Designing a minibinder for a lipoyl-binding domain

How does a small helical protein fit a surface where leucines and prolines lie near arginine and lysine? Nonpolar side chains gain from being covered, while charged ones give up water only at a cost, and a binder has to accommodate both. That is the problem posed by this site on a lipoyl-binding domain-containing protein from Candidatus Buchananbacteria.

Target sequence: MIGQQGNFIWAIIPRYKRKVRPAPSSGKFIPRRQLLEPVAEKDIVAELIGADEKHELISAQWTGVVLTIAPPSQMQAGQKMYTIGIPV

Starting binder, 93 residues: MSLFREELRYFRRVARRITNPELRRRILELLDAVEIIERITDEPEDVIDAMMFLFWRYRRAMRRAGLARRYSRLFIEFFRMLRNIYREIRRQQ

All structures and binding outcomes here come from computation, and none has been measured. The site spans the target's helical N7 and W10, strand residues including Y16, R18, L36 and T68, and loop residues including Q34, L35, P71 and K80. The binder faces it mainly with helices 2 and 3. Each design carries one or more swaps in the binder and is compared with the reference, the best design up to that point, which is initially the starting binder.

Design 1 swaps I to V at position 36 and D to S at position 46. I36, in helix 2, rests against target L36, while D46, in helix 3, touches target T68 and forms salt bridges with R18 and K80. How does binding respond?

Prediction: Binding is much weaker, and the binder has no reliable placement. Serine cannot form salt bridges and valine offers less nonpolar surface, so either swap could be responsible.

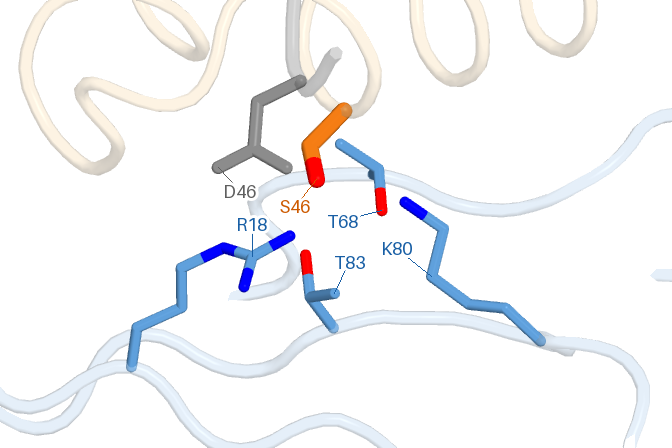
D to S at binder position 46, overlaid on the reference pose near R18, T68, K80 and T83, with the old side chain gray, the new one orange and target residues blue. These views use one predicted model apiece and draw its polar contacts as dashes; the text counts only contacts that most of the models share.

Design 2 swaps E to H at position 29 and F to Q at position 53. E29 has no lasting contact with the target, whereas F53, in helix 3, nestles among target P31, Q34, L35 and I69. What follows?

Prediction: Affinity is far lower, with no dependable model of the complex. A polar amide probably suits this largely nonpolar patch poorly, though the swap at 29 may contribute.

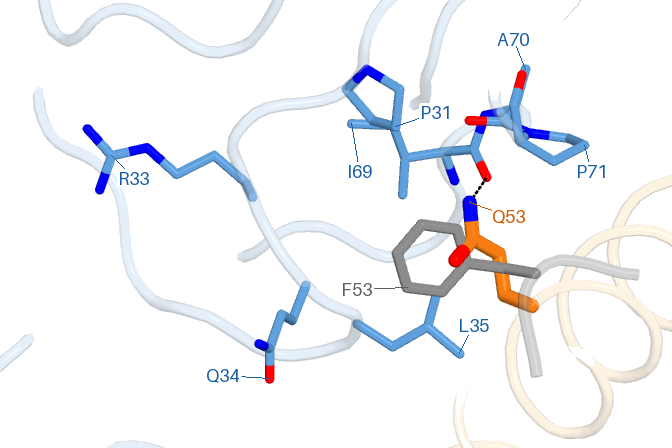
F to Q at position 53, with target P31, Q34, L35 and I69.

What happens in design 3, which swaps D to H at position 32, a residue with no regular target contact, and D to N at position 46, the partner of target R18 and K80?

Prediction: Binding weakens sharply, and the binder's position becomes uncertain. Asparagine keeps roughly the shape of aspartate without its charge. Together with design 1, this suggests that the charge matters, although neither design changes 46 alone.

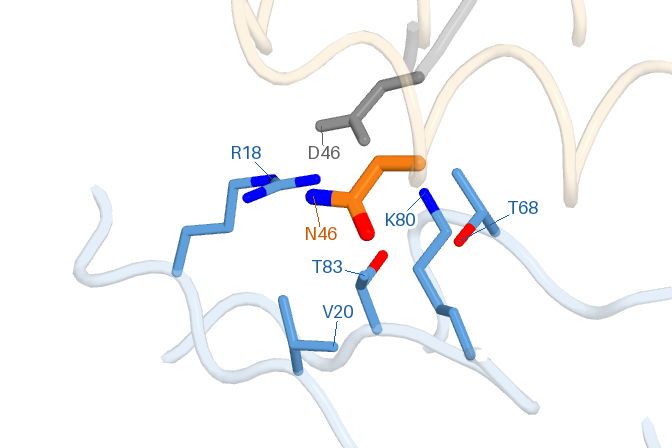
D to N at position 46, overlaid on the reference pose near target R18, T68 and K80.

Design 4 swaps I to F at position 36 and M to Y at position 52. I36 meets target L36, and M52, in helix 3, only grazes target P71. What do the aromatic rings do?

Prediction: Affinity is about the same. F36 still lies against L36, and Y52 makes no lasting contact. Position 36 seems to have room for a larger nonpolar group, with no evident benefit.

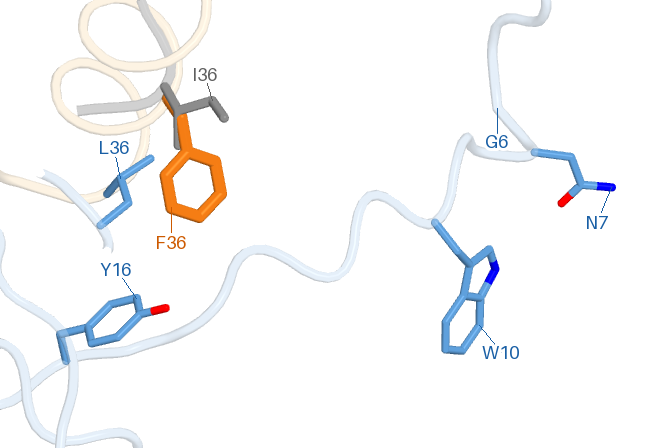
I to F at position 36, with target N7, W10, Y16 and L36.

Design 5 swaps only F to H at position 53. How does histidine fare where phenylalanine meets target P31, Q34, L35 and I69?

Prediction: Binding is weaker, and the complex cannot be modelled with confidence. Histidine is aromatic but smaller and more polar. As with glutamine in design 2, the likely trouble is poorer cover for the target's nonpolar side chains.

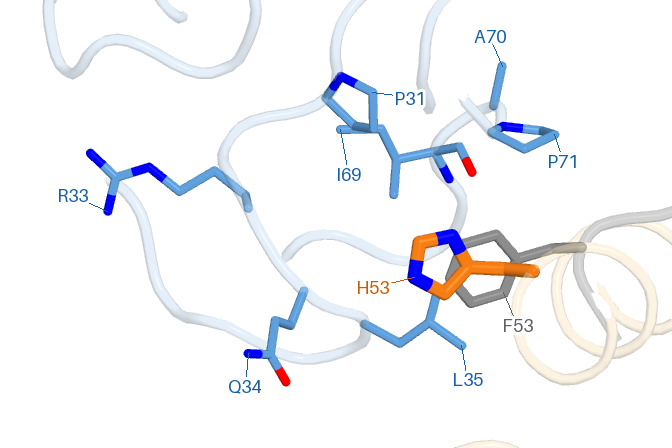
F to H at position 53, with target P31, Q34, L35 and I69.

Design 6 swaps I to R at position 76, in helix 4, where the isoleucine has no steady contact with the target. What is the effect?

Prediction: Affinity is much higher, and this design becomes the reference. R76 also stays clear of the target, and binder I40 loses its contact with target Y16. The contacts do not explain the gain; an indirect effect on the binder's own helices is one possibility.

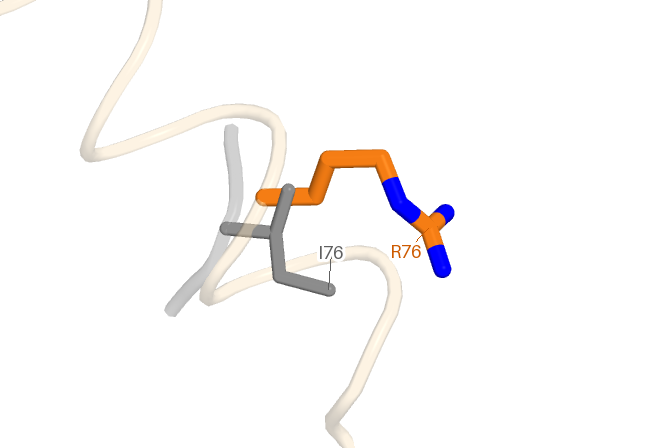
I to R at position 76, with no target residue near enough to draw.

Design 7 swaps T to S at position 41 and R to K at position 63. In the reference, the loop residue T41 hydrogen-bonds to target Y16, while R63, in helix 3, makes no regular contact. Does binding move?

Prediction: There is little change in binding. S41 only brushes Y16, K63 remains out of contact, and binder D46 regains a salt bridge to target K80 that the new reference lacks. Both swaps preserve the side chain's chemical character, which may be why they are tolerated.

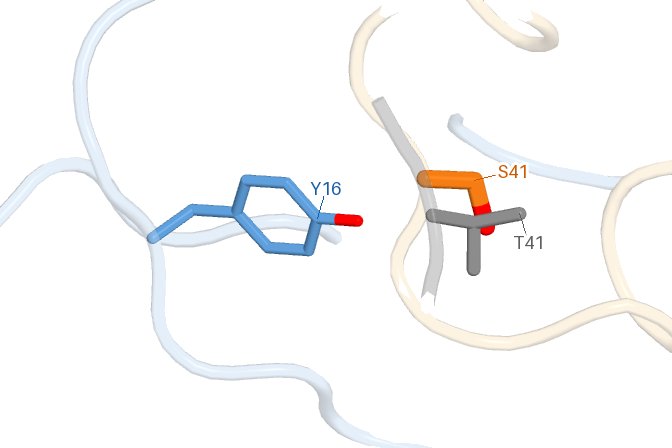
T to S at position 41, with target Y16.

Design 8 swaps T to E at position 41 and A to F at position 50. T41 bonds to target Y16, and A50, in helix 3, lightly touches target L35. What results?

Prediction: Affinity falls steeply, and no convincing bound arrangement emerges. A ring may not fit where alanine's methyl group faces the target, or glutamate may disturb the loop. This design cannot separate the two.

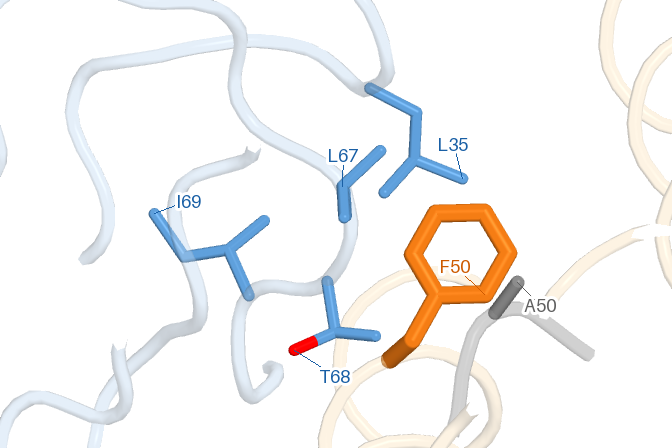
A to F at position 50, overlaid on the reference pose near target L35, L67, T68 and I69.

Design 9 swaps I to M at position 40 and E to Q at position 43. I40, in helix 2, now leans on target W10, and the loop residue E43 lies along target R18. How does it compare?

Prediction: Binding is essentially unchanged. M40 meets target Y16 and L67 instead, Q43 still lies along R18, and binder I36 loses touch with target N7. Flexible methionine seems to find alternative packing, and the charge at 43 appears dispensable in this pairing.

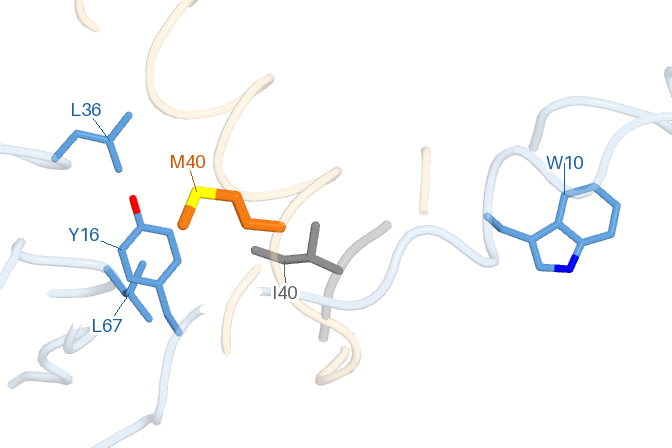
I to M at position 40, with target W10, Y16, L36 and L67.

Design 10 swaps T to S at position 41 by itself. What happens when the residue hydrogen-bonded to target Y16 loses a methyl group?

Prediction: Affinity stays level. S41 keeps only a faint contact with Y16, binder D46 again pairs with target K80, and binder I36 leaves target N7. The hydrogen bond is probably either minor or offset by the salt bridge.

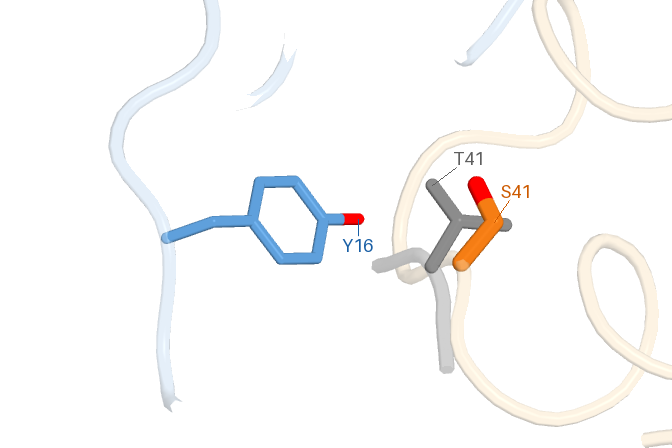
T to S at position 41, shown beside target Y16.

Design 11 swaps Y to A at position 58, a helix 3 residue with no sustained target contact. How does the complex respond?

Prediction: Binding is weaker. A58 makes no contact either, but binder L30 loses target L35, binder A50 settles against it, and the T41 bond to target Y16 disappears. The tyrosine may help hold the binder's helices in position, though the contacts offer no direct explanation.

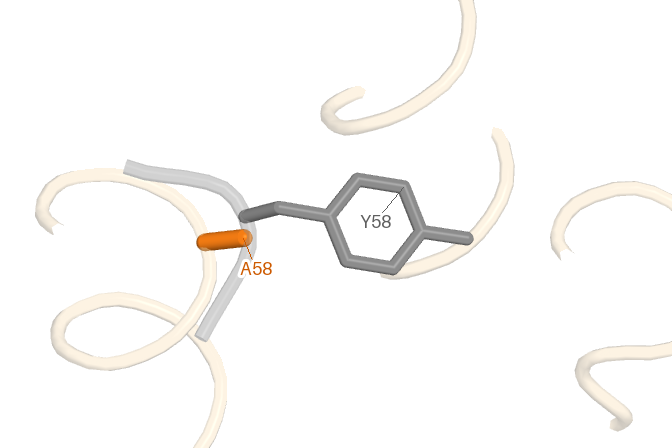
Y to A at position 58, with no target residue near enough to draw.

Design 12 swaps E to L at position 29 and E to R at position 45. E29, in helix 2, skims target Q4, and E45, in helix 3, forms a salt bridge with target K80. Which way does affinity go?

Prediction: Affinity is much lower. Neither new residue holds a target contact, binder T41 loses its bond to Y16, and binder D46 no longer presses against R18. Repulsion between R45 and the target's positive charges is plausible, but the swap at 29 cannot be excluded.

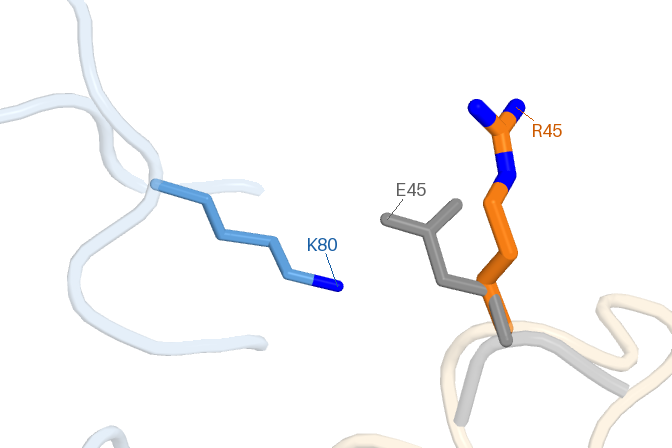
E to R at position 45, with target K80.

Design 13 swaps I to Y at position 37 and D to L at position 49. I37, in helix 2, covers target L35 and L36, while D49, in helix 3, touches target T68 and pairs with K80. What is the outcome?

Prediction: Binding is far weaker, and the binder finds no well-defined position. Tyrosine may crowd the leucines, and L49 cannot balance the lysine's charge. Either or both could account for the loss.

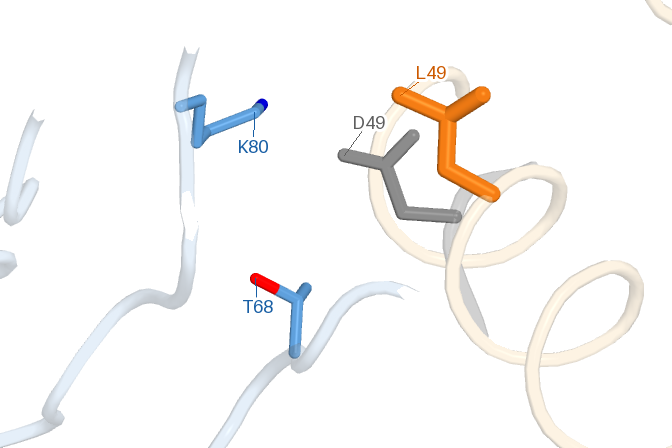
D to L at position 49, overlaid on the reference pose near target T68 and K80.

Design 14 swaps A to T at position 33, in helix 2, where the alanine sits against target L35 and L36. What does threonine do here?

Prediction: Affinity is lower. T33 still meets both leucines and binder I40 gains target Y16, but binder L30, I36 and T41 lose their contacts with target L35, N7 and Y16, respectively. The branched, partly polar side chain probably nudges the helix out of place.

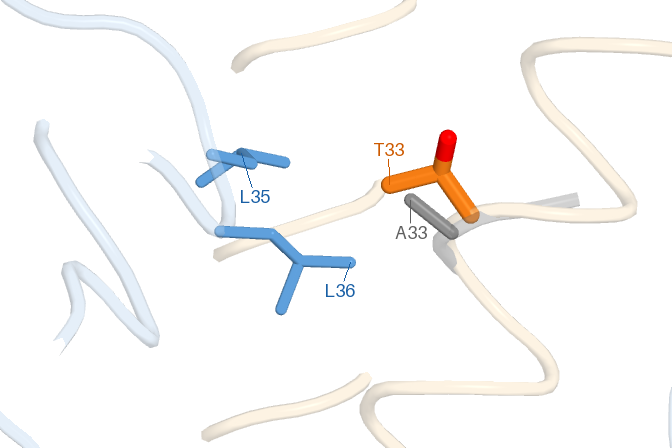
A to T at position 33, with target L35 and L36.

Design 15 swaps A to F at position 33. How does a purely nonpolar ring fare in alanine's place beside target L35 and L36?

Prediction: Binding is much weaker. F33 loses L36 and scarcely reaches L35. Binder L30 and T41 lose contacts, while I40, D46 and A50 gain them, to no avail. Since threonine is also unfavorable and the larger ring more so, limited space is the likely constraint.

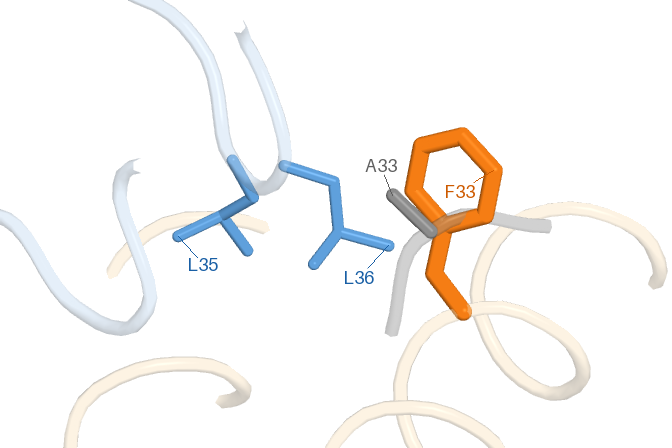
A to F at position 33, with target L35 and L36.

Design 16 swaps T to S at position 41 and L to A at position 54. T41 bonds to target Y16, and L54, in helix 3, has no persistent target contact. What does the combination do?

Prediction: Affinity is higher, and both swaps pass into the new reference. S41 grazes Y16, A54 lightly touches target L35, and binder A50 replaces L30 against that leucine. Binder D46 pairs with target K80. Because S41 alone is neutral in design 10, the gain points to A54, whose small size may let helix 3 settle closer to L35.

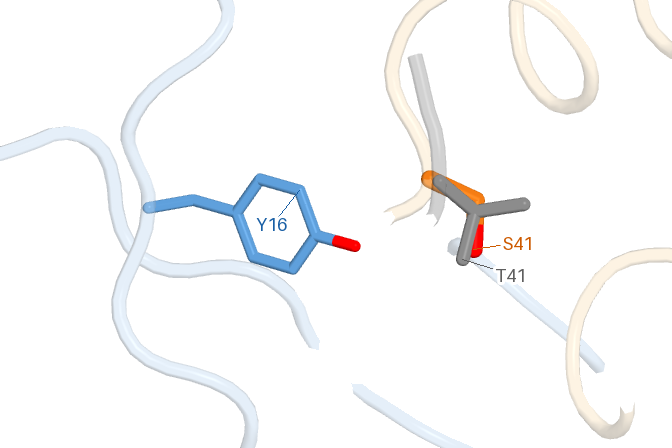
T to S at position 41, with target Y16 nearby.

Design 17 swaps I to V at position 37, where the isoleucine spans target L35 and L36. What comes of removing one carbon?

Prediction: Binding is weaker. V37 keeps L36 but loses L35, although binder A33 picks up that contact. Isoleucine's extra reach appears necessary to cover both leucines.

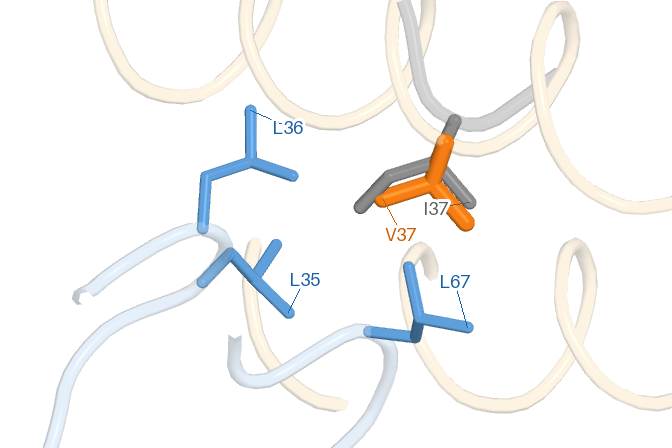
I to V at position 37, with target L35, L36 and L67.

Design 18 swaps L to G at position 30 and P to E at position 44. L30, in helix 2, now only brushes target L35, and P44, in helix 3, has no regular target contact. How does it fare?

Prediction: Affinity rises, making this design the reference. Neither new residue holds a target contact, but binder A33 now rests against L35. Removing the leucine may make room, and E44 adds negative charge near the binder's other acids, but their separate effects are unknown.

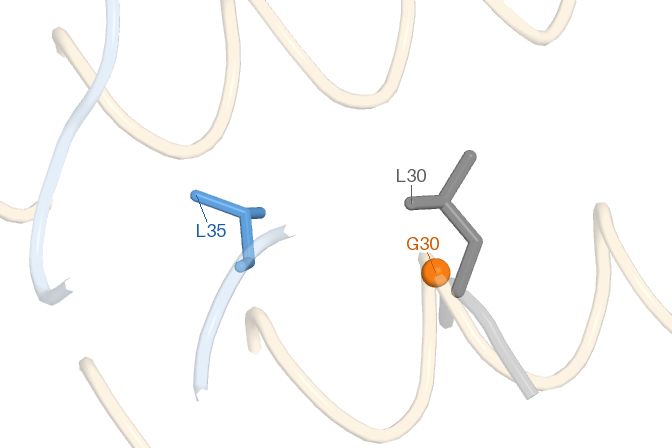
L to G at position 30, with target L35.

Design 18 is the best overall, with a confidently modelled interface and much stronger predicted binding than the start. It carries L to G at 30, T to S at 41, P to E at 44, L to A at 54 and I to R at 76.

Final sequence: MSLFREELRYFRRVARRITNPELRRRILEGLDAVEIIERISDEEEDVIDAMMFAFWRYRRAMRRAGLARRYSRLFREFFRMLRNIYREIRRQQ

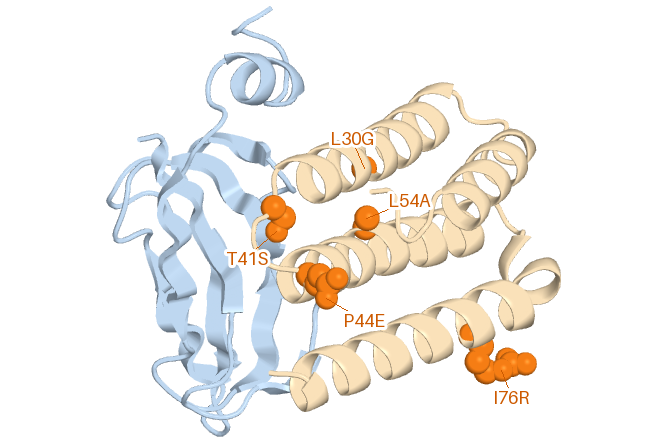
The final complex, with the target pale blue, the binder pale orange and the side chains that differ from the start as orange spheres.

The predictions favor close nonpolar packing around target L35 and L36, with a small alanine at binder position 33, isoleucine at 37, and alanines at 50 and 54. They favor phenylalanine at 53 against target P31, Q34, L35 and I69. Beside it in the final model, binder W56 covers target P71 and P72, and binder R57 hydrogen-bonds to target Q34. Binder positions 36 and 40, near target W10, appear to accept other nonpolar side chains.

The predictions also favor keeping binder E45, D46 and D49 acidic, facing target R18 and K80, although each is changed only alongside another swap. Away from the interface, they favor R76 and retaining Y58. The changes to avoid are added bulk at 33, a shorter side chain at 37, a polar residue at 53 and, less certainly, bulk at 37 or 50 and the loss or reversal of negative charge at 45, 46 or 49.